# Designing a minibinder against a DUF1428 protein

A tryptophan on one of the target's helices marks this binding site, with methionines and a phenylalanine nearby and charged residues around the edge. The target is a DUF1428 domain-containing protein from Pseudomonadota, and the binder is a 68-residue minibinder.

Target: MAYIDGVLVPVPVAEQENYAAWTARVSPLFLEYGATRVFDGWGDDIKDGKINDMRTAVVAAQQENVVFSWIEWPSKAVRDEGWEKLMADPRMNESGQPPFDGTRMIFGGFAPIVDISIKNGNPS

Starting binder: SEEEELKSKLTKKQRKKFEKILKALLENFKKAKKKVKSKKDLKNLTDWYGFLYQPLVDIFADRAKKNQ

The two are predicted to dock like this:
């Protein structure tokens, strides 16, 4: 079964280029260790909520944007083994320090409830 | 500690693997720390390593439950 890791993190707007460079170095490592897709998104149209929203969830400051990212894996087993290898890979660190406050990053694994797609004319 | 409690529930092979990965993670952190120049960058690096430690613990905790 497919498996997803989801991530929200606040990143200073001034660090957008540094973040893009950092994730461009780090994200491919997930594919090397079995992930099938990595998406890393810079907030463009984040809505304000009355109770909560994506900004309040990560305590984003006024000068910060929100990154929404996910990692697709073919299974939880592949995901767990992939993380083991990634944690030991020095390239996770040689990519430089991330340009954000990791204590406000939120992360979790998700089993799909619905997983429908269209790719190259294939119906879903 | 929580780490020691976890290790006590692992098989010998699982524990060796856990410790090998943890050693590699800590060695990689130490090397990266030498290149850091500011307190802000050090904090960001340290928090990133703290984050990477969490999946390690979670994965092996799941394995320990299956041994019980």
């Amino acid at each position: 079964m497919a498996y997803i890791d989801g991530v929200l993190v606040p990143v200073p707007v001034a660090e957008q280029e540094n973040y893009a460079a950092w994730t461009a170095r780090v994200s491919p490592l997930f594919l090397e260790y079995g992930a099938t897709r990595v998406f890393d998104g810079w907030g463009d149209d984040i809505k304000d909520g009355k109770i909560n929203d994506m900004r309040t969830a990560v305590v984003a400051a006024q000068q910060e944007n929100v990154v929404f990212s996910w990692i697709e894996w073919p299974s939880k087993a592949v995901r767990d083994e992939g993380w083991e290898k990634l944690m030991a890979d020095p390239r996770m660190n040689e990519s430089g320090q991330p340009p954000f406050d990791g204590t406000r990053m939120i992360f979790g694994g998700f089993a799909p409830i619905v997983d429908i797609s269209i790719k190259n004319g294939n119906p879903s | 500690s929580e780490e020691e409690e976890l290790k006590s529930k692992l098989t010998k092979k699982q524990r060796k693997k856990f410790e090998k990965i943890l050693k590699a993670l800590l060695e990689n952190f130490k090397k990266a720390k030498k290149k850091v120049k500011s307190k802000k960058d050090l904090k960001n690096l340290t928090d990133w390593y703290g984050f990477l430690y969490q999946p390690l613990v979670d994965i092996f905790a799941d394995r320990a439950k299956k041994n019980q």

That tryptophan is the target's Trp83, and the binder meets the site with its helices 2 and 3. All structures and binding outcomes here are computational estimates, not measurements. Each design edits the incumbent, the best binder so far, and its edits carry forward only if it takes over.

## The Glu84 flank and the edges of the site

Problem: What does I21L do in the binder's helix 2?

Solution: Predicted affinity is essentially unchanged. Leucine keeps isoleucine's contact with the target's Glu84 but loses Met87, while the binder's Trp48 and Leu52 gain contacts elsewhere, perhaps compensating.

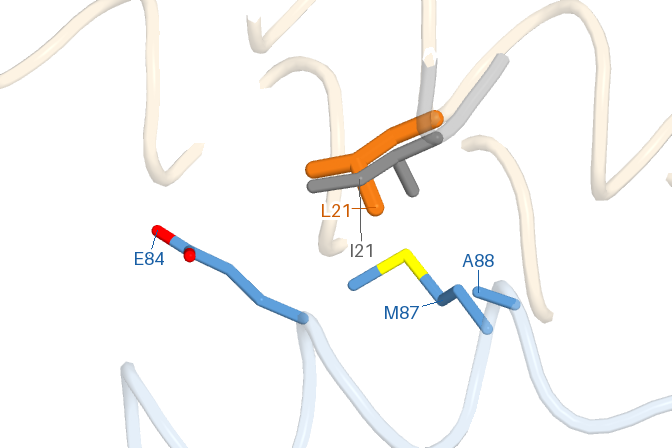
I21L beside Glu84, Met87 and Ala88, with the old side chain gray, the new one orange and target residues blue. Each close-up shows one of several predicted models, with close polar atoms joined by dashes; the text follows the consensus of the predictions, so the two can differ.

Problem: How does F60Y, in helix 3, fare?

Solution: It outperforms the start in silico and becomes the incumbent. Phenylalanine only grazes the target's Glu84, whereas tyrosine rests against it and forms a hydrogen bond. The added hydroxyl, a natural partner for a carboxylate, probably explains the gain.

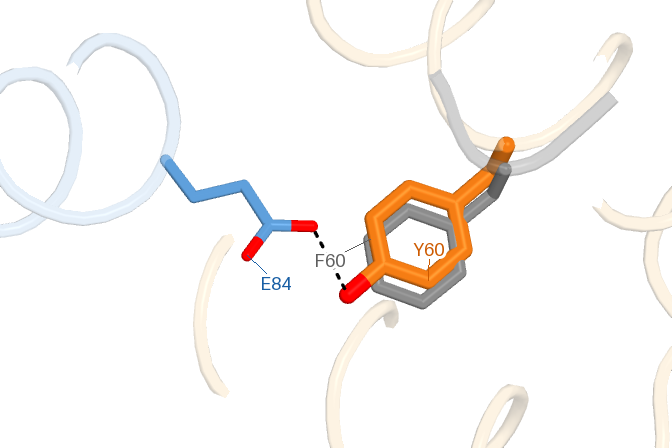
F60Y beside the target's Glu84.

Problem: What comes of I21L/K31N/D41S?

Solution: This design is predicted to bind worse. Asn31 loses lysine's faint contact with the target's Asn93, and Ser41 still touches Gln97 but lacks aspartate's hydrogen bond. Since I21L alone was neutral earlier, suspicion falls on these two shortened side chains.

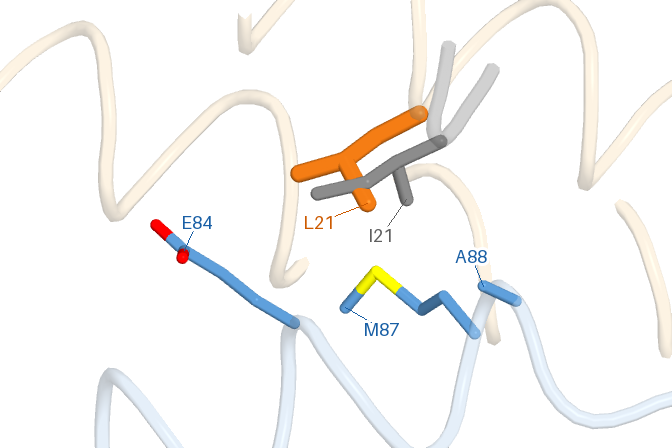
I21L with the target's Glu84, Met87 and Ala88.

Problem: Does lengthening an acid in helix 3, with D47E, matter?

Solution: Predicted affinity holds steady. Glutamate lies against the target's Gly102 and Thr103 as aspartate does. It escapes the nearby negative charge of Asp101, but that relief brings no evident benefit.

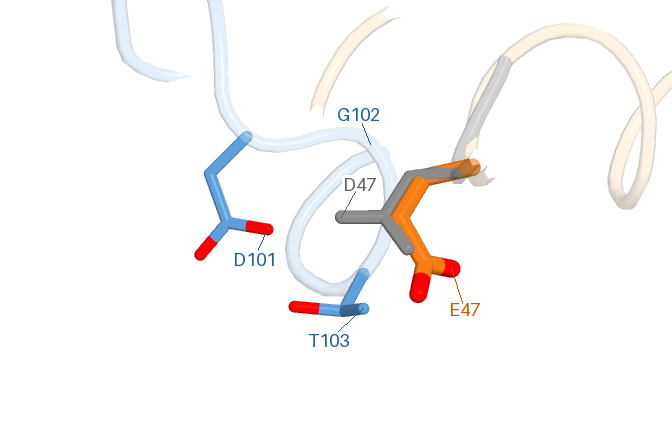
D47E near the target's Asp101, Gly102 and Thr103.

Problem: What about N28V/L52V/L56F, spanning both helices?

Solution: It underperforms badly in silico, and no reliable bound arrangement emerges. In the incumbent, Asn28 hydrogen-bonds to the backbone of the target's Asp89, Leu52 skims the hydrophobic center, and Leu56 leans on Met87. Valine's side chain cannot hydrogen-bond and phenylalanine may crowd its neighbors, but the causes cannot be separated.

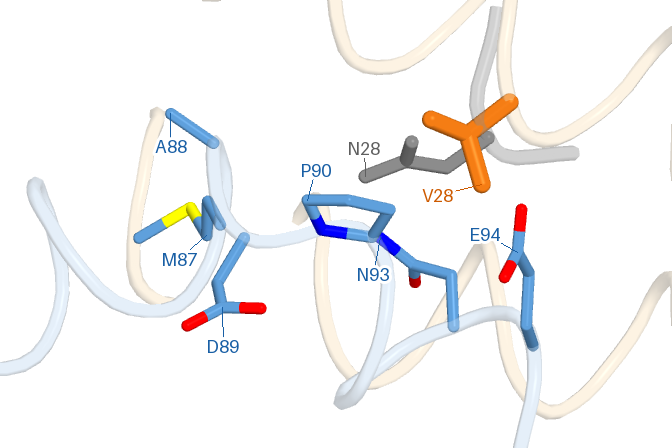
N28V beside the target's stretch from Met87 to Glu94.

Problem: How does I21V/D47S/V57L compare?

Solution: Predicted affinity is higher, and all three edits enter the incumbent. Ser47 replaces an acid near the target's Asp101 and hydrogen-bonds to the backbone of Gly102, though the binder's Lys43 loses its salt bridge to Asp101. Val21 still touches Glu84, and position 57 has no lasting target contact either way. Serine is a plausible contributor, but it is not tested alone.

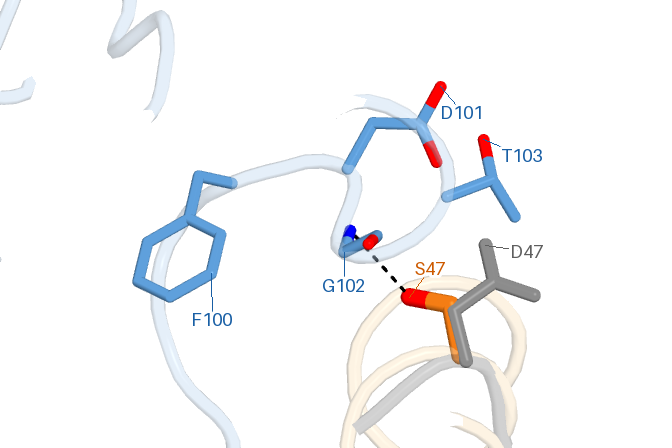
D47S with the target's Phe100, Asp101, Gly102 and Thr103.

## The hydrophobic center and its surroundings

Problem: What happens with W48E in helix 3?

Solution: The edit is expected to hurt severely. Tryptophan spans the target's Trp22, Met92, Pro98 and Met105, while glutamate reaches only Pro98. Putting a smaller, charged group among these nonpolar side chains probably sacrifices much of the buried surface.

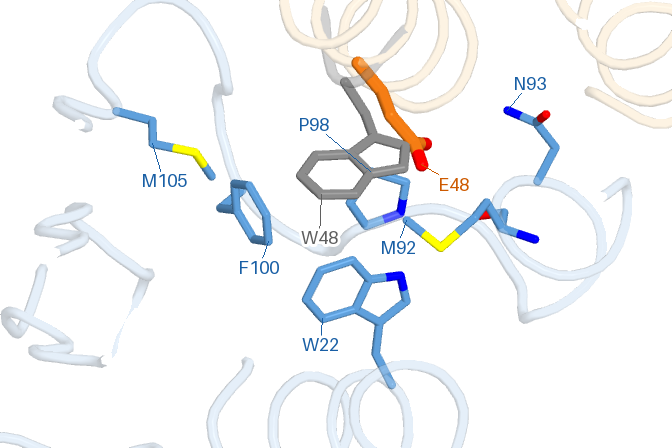
W48E among the target's Trp22, Met92, Pro98 and Met105.

Problem: And P55K, further along that helix?

Solution: This design is predicted to bind far better and takes over as incumbent. Proline touches the target's Met87, whereas lysine also reaches Trp83 and Phe107, and the binder's Leu52 settles against Trp83. Lysine's long hydrocarbon stem probably supplies packing that outweighs its proximity to the positive Arg79. Removing a mid-helix proline may also steady the binder.

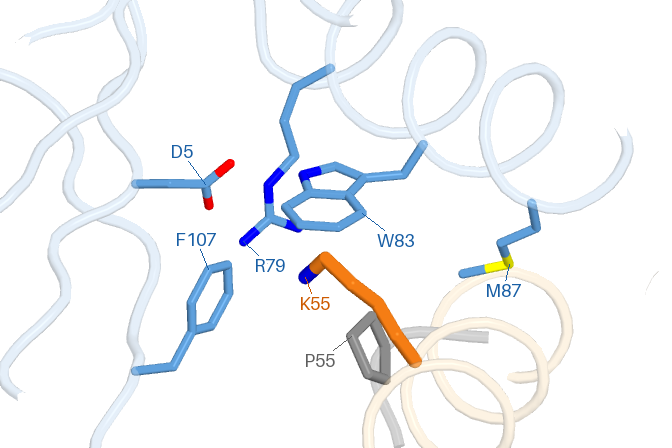
P55K with the target's Arg79, Trp83, Met87 and Phe107.

Problem: What follows from V21D/K40R/D41E?

Solution: Predicted affinity is lower. Asp21 puts a negative charge beside the target's Glu84, and Glu41 loses the hydrogen bond to Gln97; either could be costly. Arg40 preserves lysine's salt bridge to Glu15.

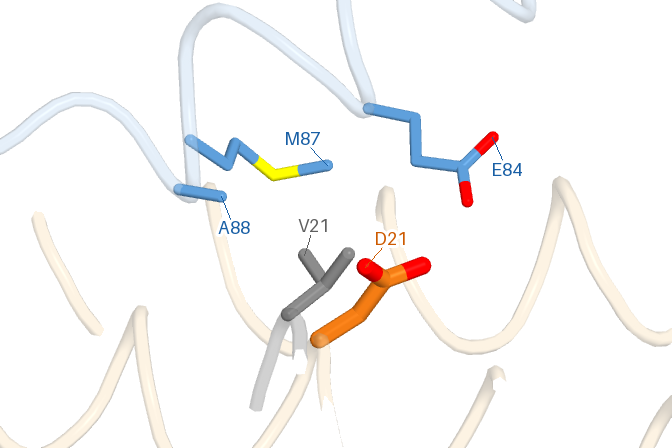
V21D near the target's Glu84, Met87 and Ala88.

Problem: How does F51M, in helix 3, perform?

Solution: It ties with the incumbent in silico. Phenylalanine touches the target's Trp83, Met105 and Phe107, and methionine keeps only Met105. A new hydrogen bond from the binder's Asn44 to the Pro98 backbone may offset the loss.

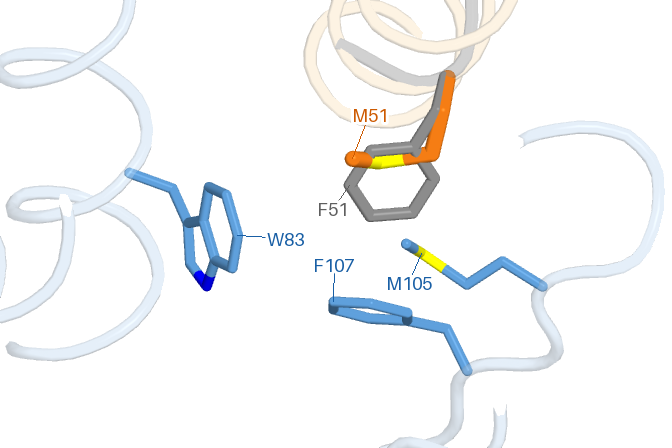
F51M beside the target's Trp83, Met105 and Phe107.

Problem: What is the effect of V21L/L25E/K55N?

Solution: Together the edits are expected to hurt. Asn55 retains the target's Met87 but gives up Trp83 and Phe107, consistent with lysine's reach being useful. Glu25 also presses a charge against nonpolar Met87, while Leu21 adds contact with Ala88. No single edit can be blamed.

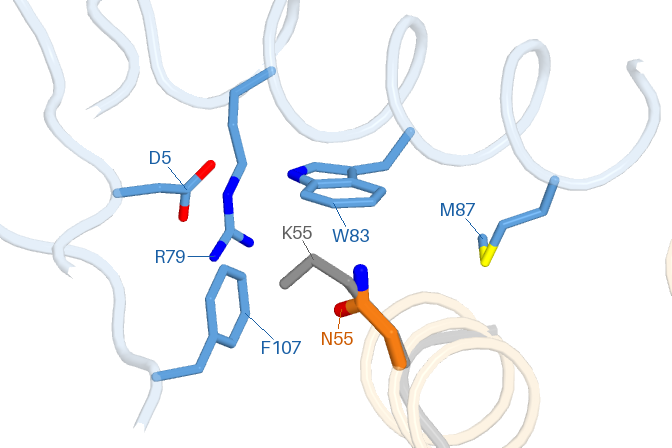
K55N with the target's Arg79, Trp83, Met87 and Phe107.

Problem: How do three isoleucines, N44I/F51I/L56I, fare in helix 3?

Solution: Predicted affinity is much lower. Position 44 shifts from the target's Phe100 to Gln97, Ile51 trades Trp83 for Gly102, and Ile56 stays on Met87. The binder's Lys40 salt bridge also disappears, as does Leu52's contact with Trp83. Three β-branched residues may distort the helix, which would explain such scattered losses.

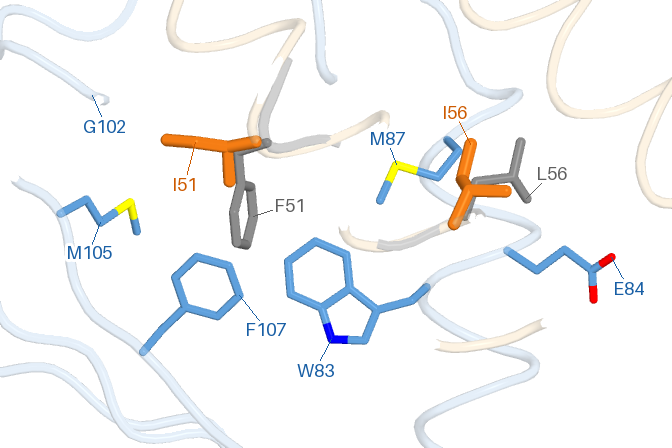
F51I/L56I with the target's Trp83, Met87, Met105 and Phe107.

Problem: Does R63K, late in helix 3, make a difference?

Solution: It is predicted to bind about equally well. Arginine forms a salt bridge with the target's Glu84, which lysine hardly reaches, so that pairing seems dispensable.

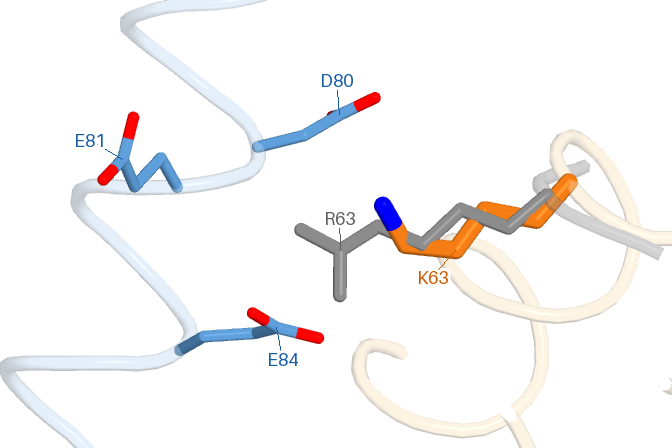
R63K near the target's Asp80, Glu81 and Glu84.

Problem: What does L25W/W48M/Y60F produce?

Solution: This design underperforms in silico. Of tryptophan's four target partners, Met48 keeps only Pro98, and Phe60 forfeits the hydrogen bond to Glu84. Trp25, like leucine, merely brushes Met87. Both losses agree with earlier single edits at positions 48 and 60, though their shares here are unknown.

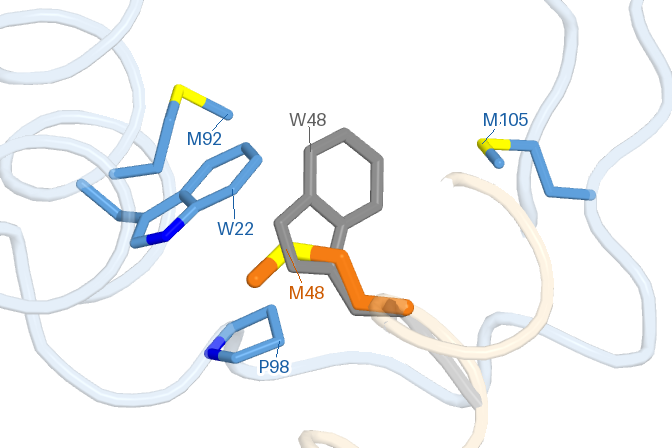
W48M among the target's Trp22, Met92, Pro98 and Met105.

## Helix 2 and the rim near Asn93

Problem: What does A32P do in helix 2?

Solution: The binder is predicted to bind worse. Both residues scarcely touch the target's Asn93, so the direct contact explains little. Proline may bend the helix: the binder's Lys34 now approaches the target's like-charged Arg25, and Asp41 loses its hydrogen bond to Gln97.

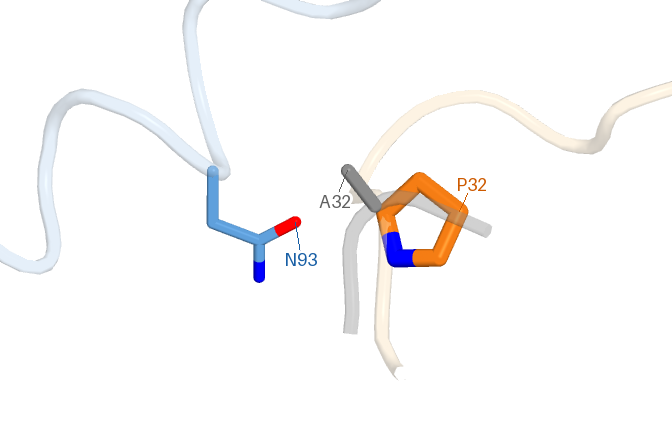
A32P beside the target's Asn93.

Problem: How does K31E/L45F/L52F turn out?

Solution: Predicted affinity is lower. Glu31 loses lysine's contact with the target's Asn93, while Phe45 stays on Gln97. Phe52 adds Met87 and Met92 to leucine's contact with Trp83, but the binder's Trp48 loses Met92 and Asn28 changes backbone partners. The extra bulk may displace existing contacts, though no edit is isolated.

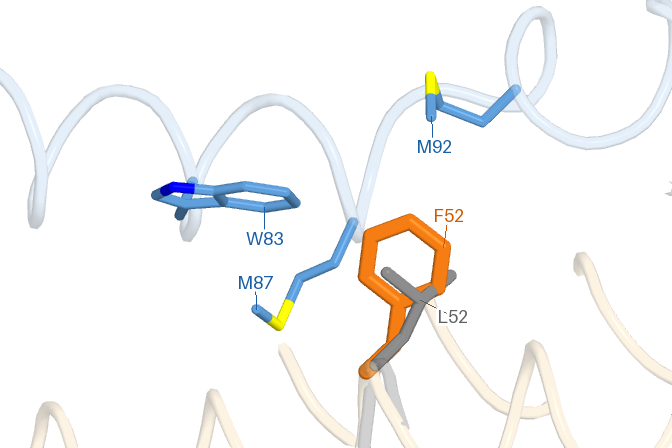
L52F with the target's Trp83, Met87 and Met92.

Problem: What does a larger side chain do in A24L?

Solution: It is expected neither to help nor to hurt. Leucine, like alanine, rests on the target's Ala88 and finds no further partner.

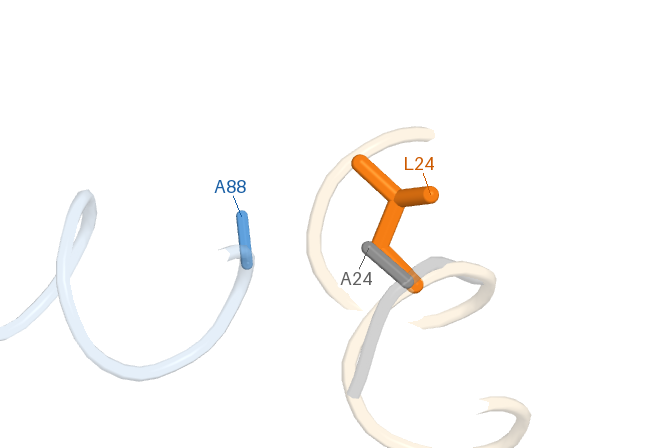
A24L beside the target's Ala88.

Problem: And the same swap in A32L?

Solution: The design matches the incumbent in silico. Leucine sits more fully against the target's Asn93 and reaches Gly96, while the binder's Trp48 loses Met92. These changes may cancel.

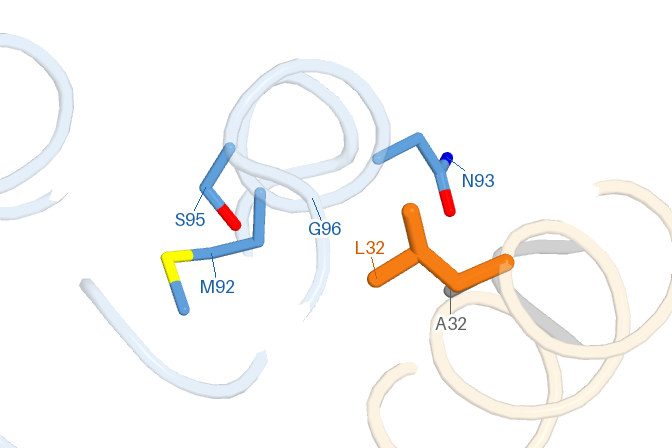
A32L near the target's Met92, Asn93, Ser95 and Gly96.

Problem: What happens with K35S, also in helix 2?

Solution: Predicted affinity stays about the same. Lysine only skirts the target's Asn93 and Glu94, so serine's lack of a stable contact probably costs little.

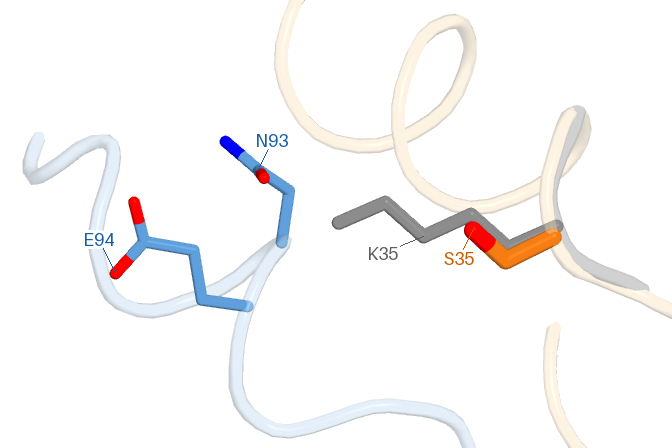
K35S near the target's Asn93 and Glu94.

## What this target wants

The best design carries I21V/D47S/P55K/V57L/F60Y. It is predicted to bind far better than the start, with a confidently modelled interface.

Final binder: SEEEELKSKLTKKQRKKFEKVLKALLENFKKAKKKVKSKKDLKNLTSWYGFLYQKLLDIYADRAKKNQ

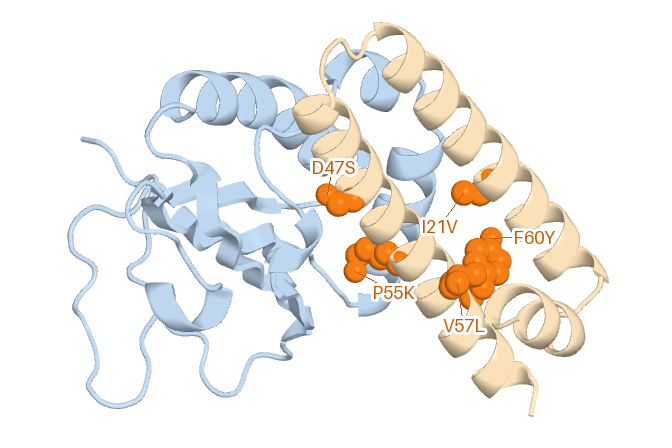
The final complex, with the target pale blue, the binder pale orange and side chains that differ from the start as orange spheres.

The predictions favor broad packing from helix 3. The binder's Trp48 supplies a large aromatic face for the target's Trp22, Met92, Pro98 and Met105, and Lys55 a long side chain across Trp83, Met87 and Phe107. Leucines at 52 and 56 and phenylalanine at 51 complete this center, with methionine tolerated at 51.

Around it, the predictions favor well-placed hydrogen bonds, most clearly from the binder's Tyr60 to the target's Glu84. Ser47 and Asn28 bond to the target's backbone and Asp41 to Gln97, although their support comes only from combined edits. Positions 24, 35 and 63 tolerate the swaps tried, and position 21 accepts aliphatic residues.

The predictions disfavor replacing Trp48 with a smaller or charged residue and putting proline at 32 or 55. More tentatively, they argue against an acid at 21, facing the target's Glu84, and against several added β-branched residues in helix 3.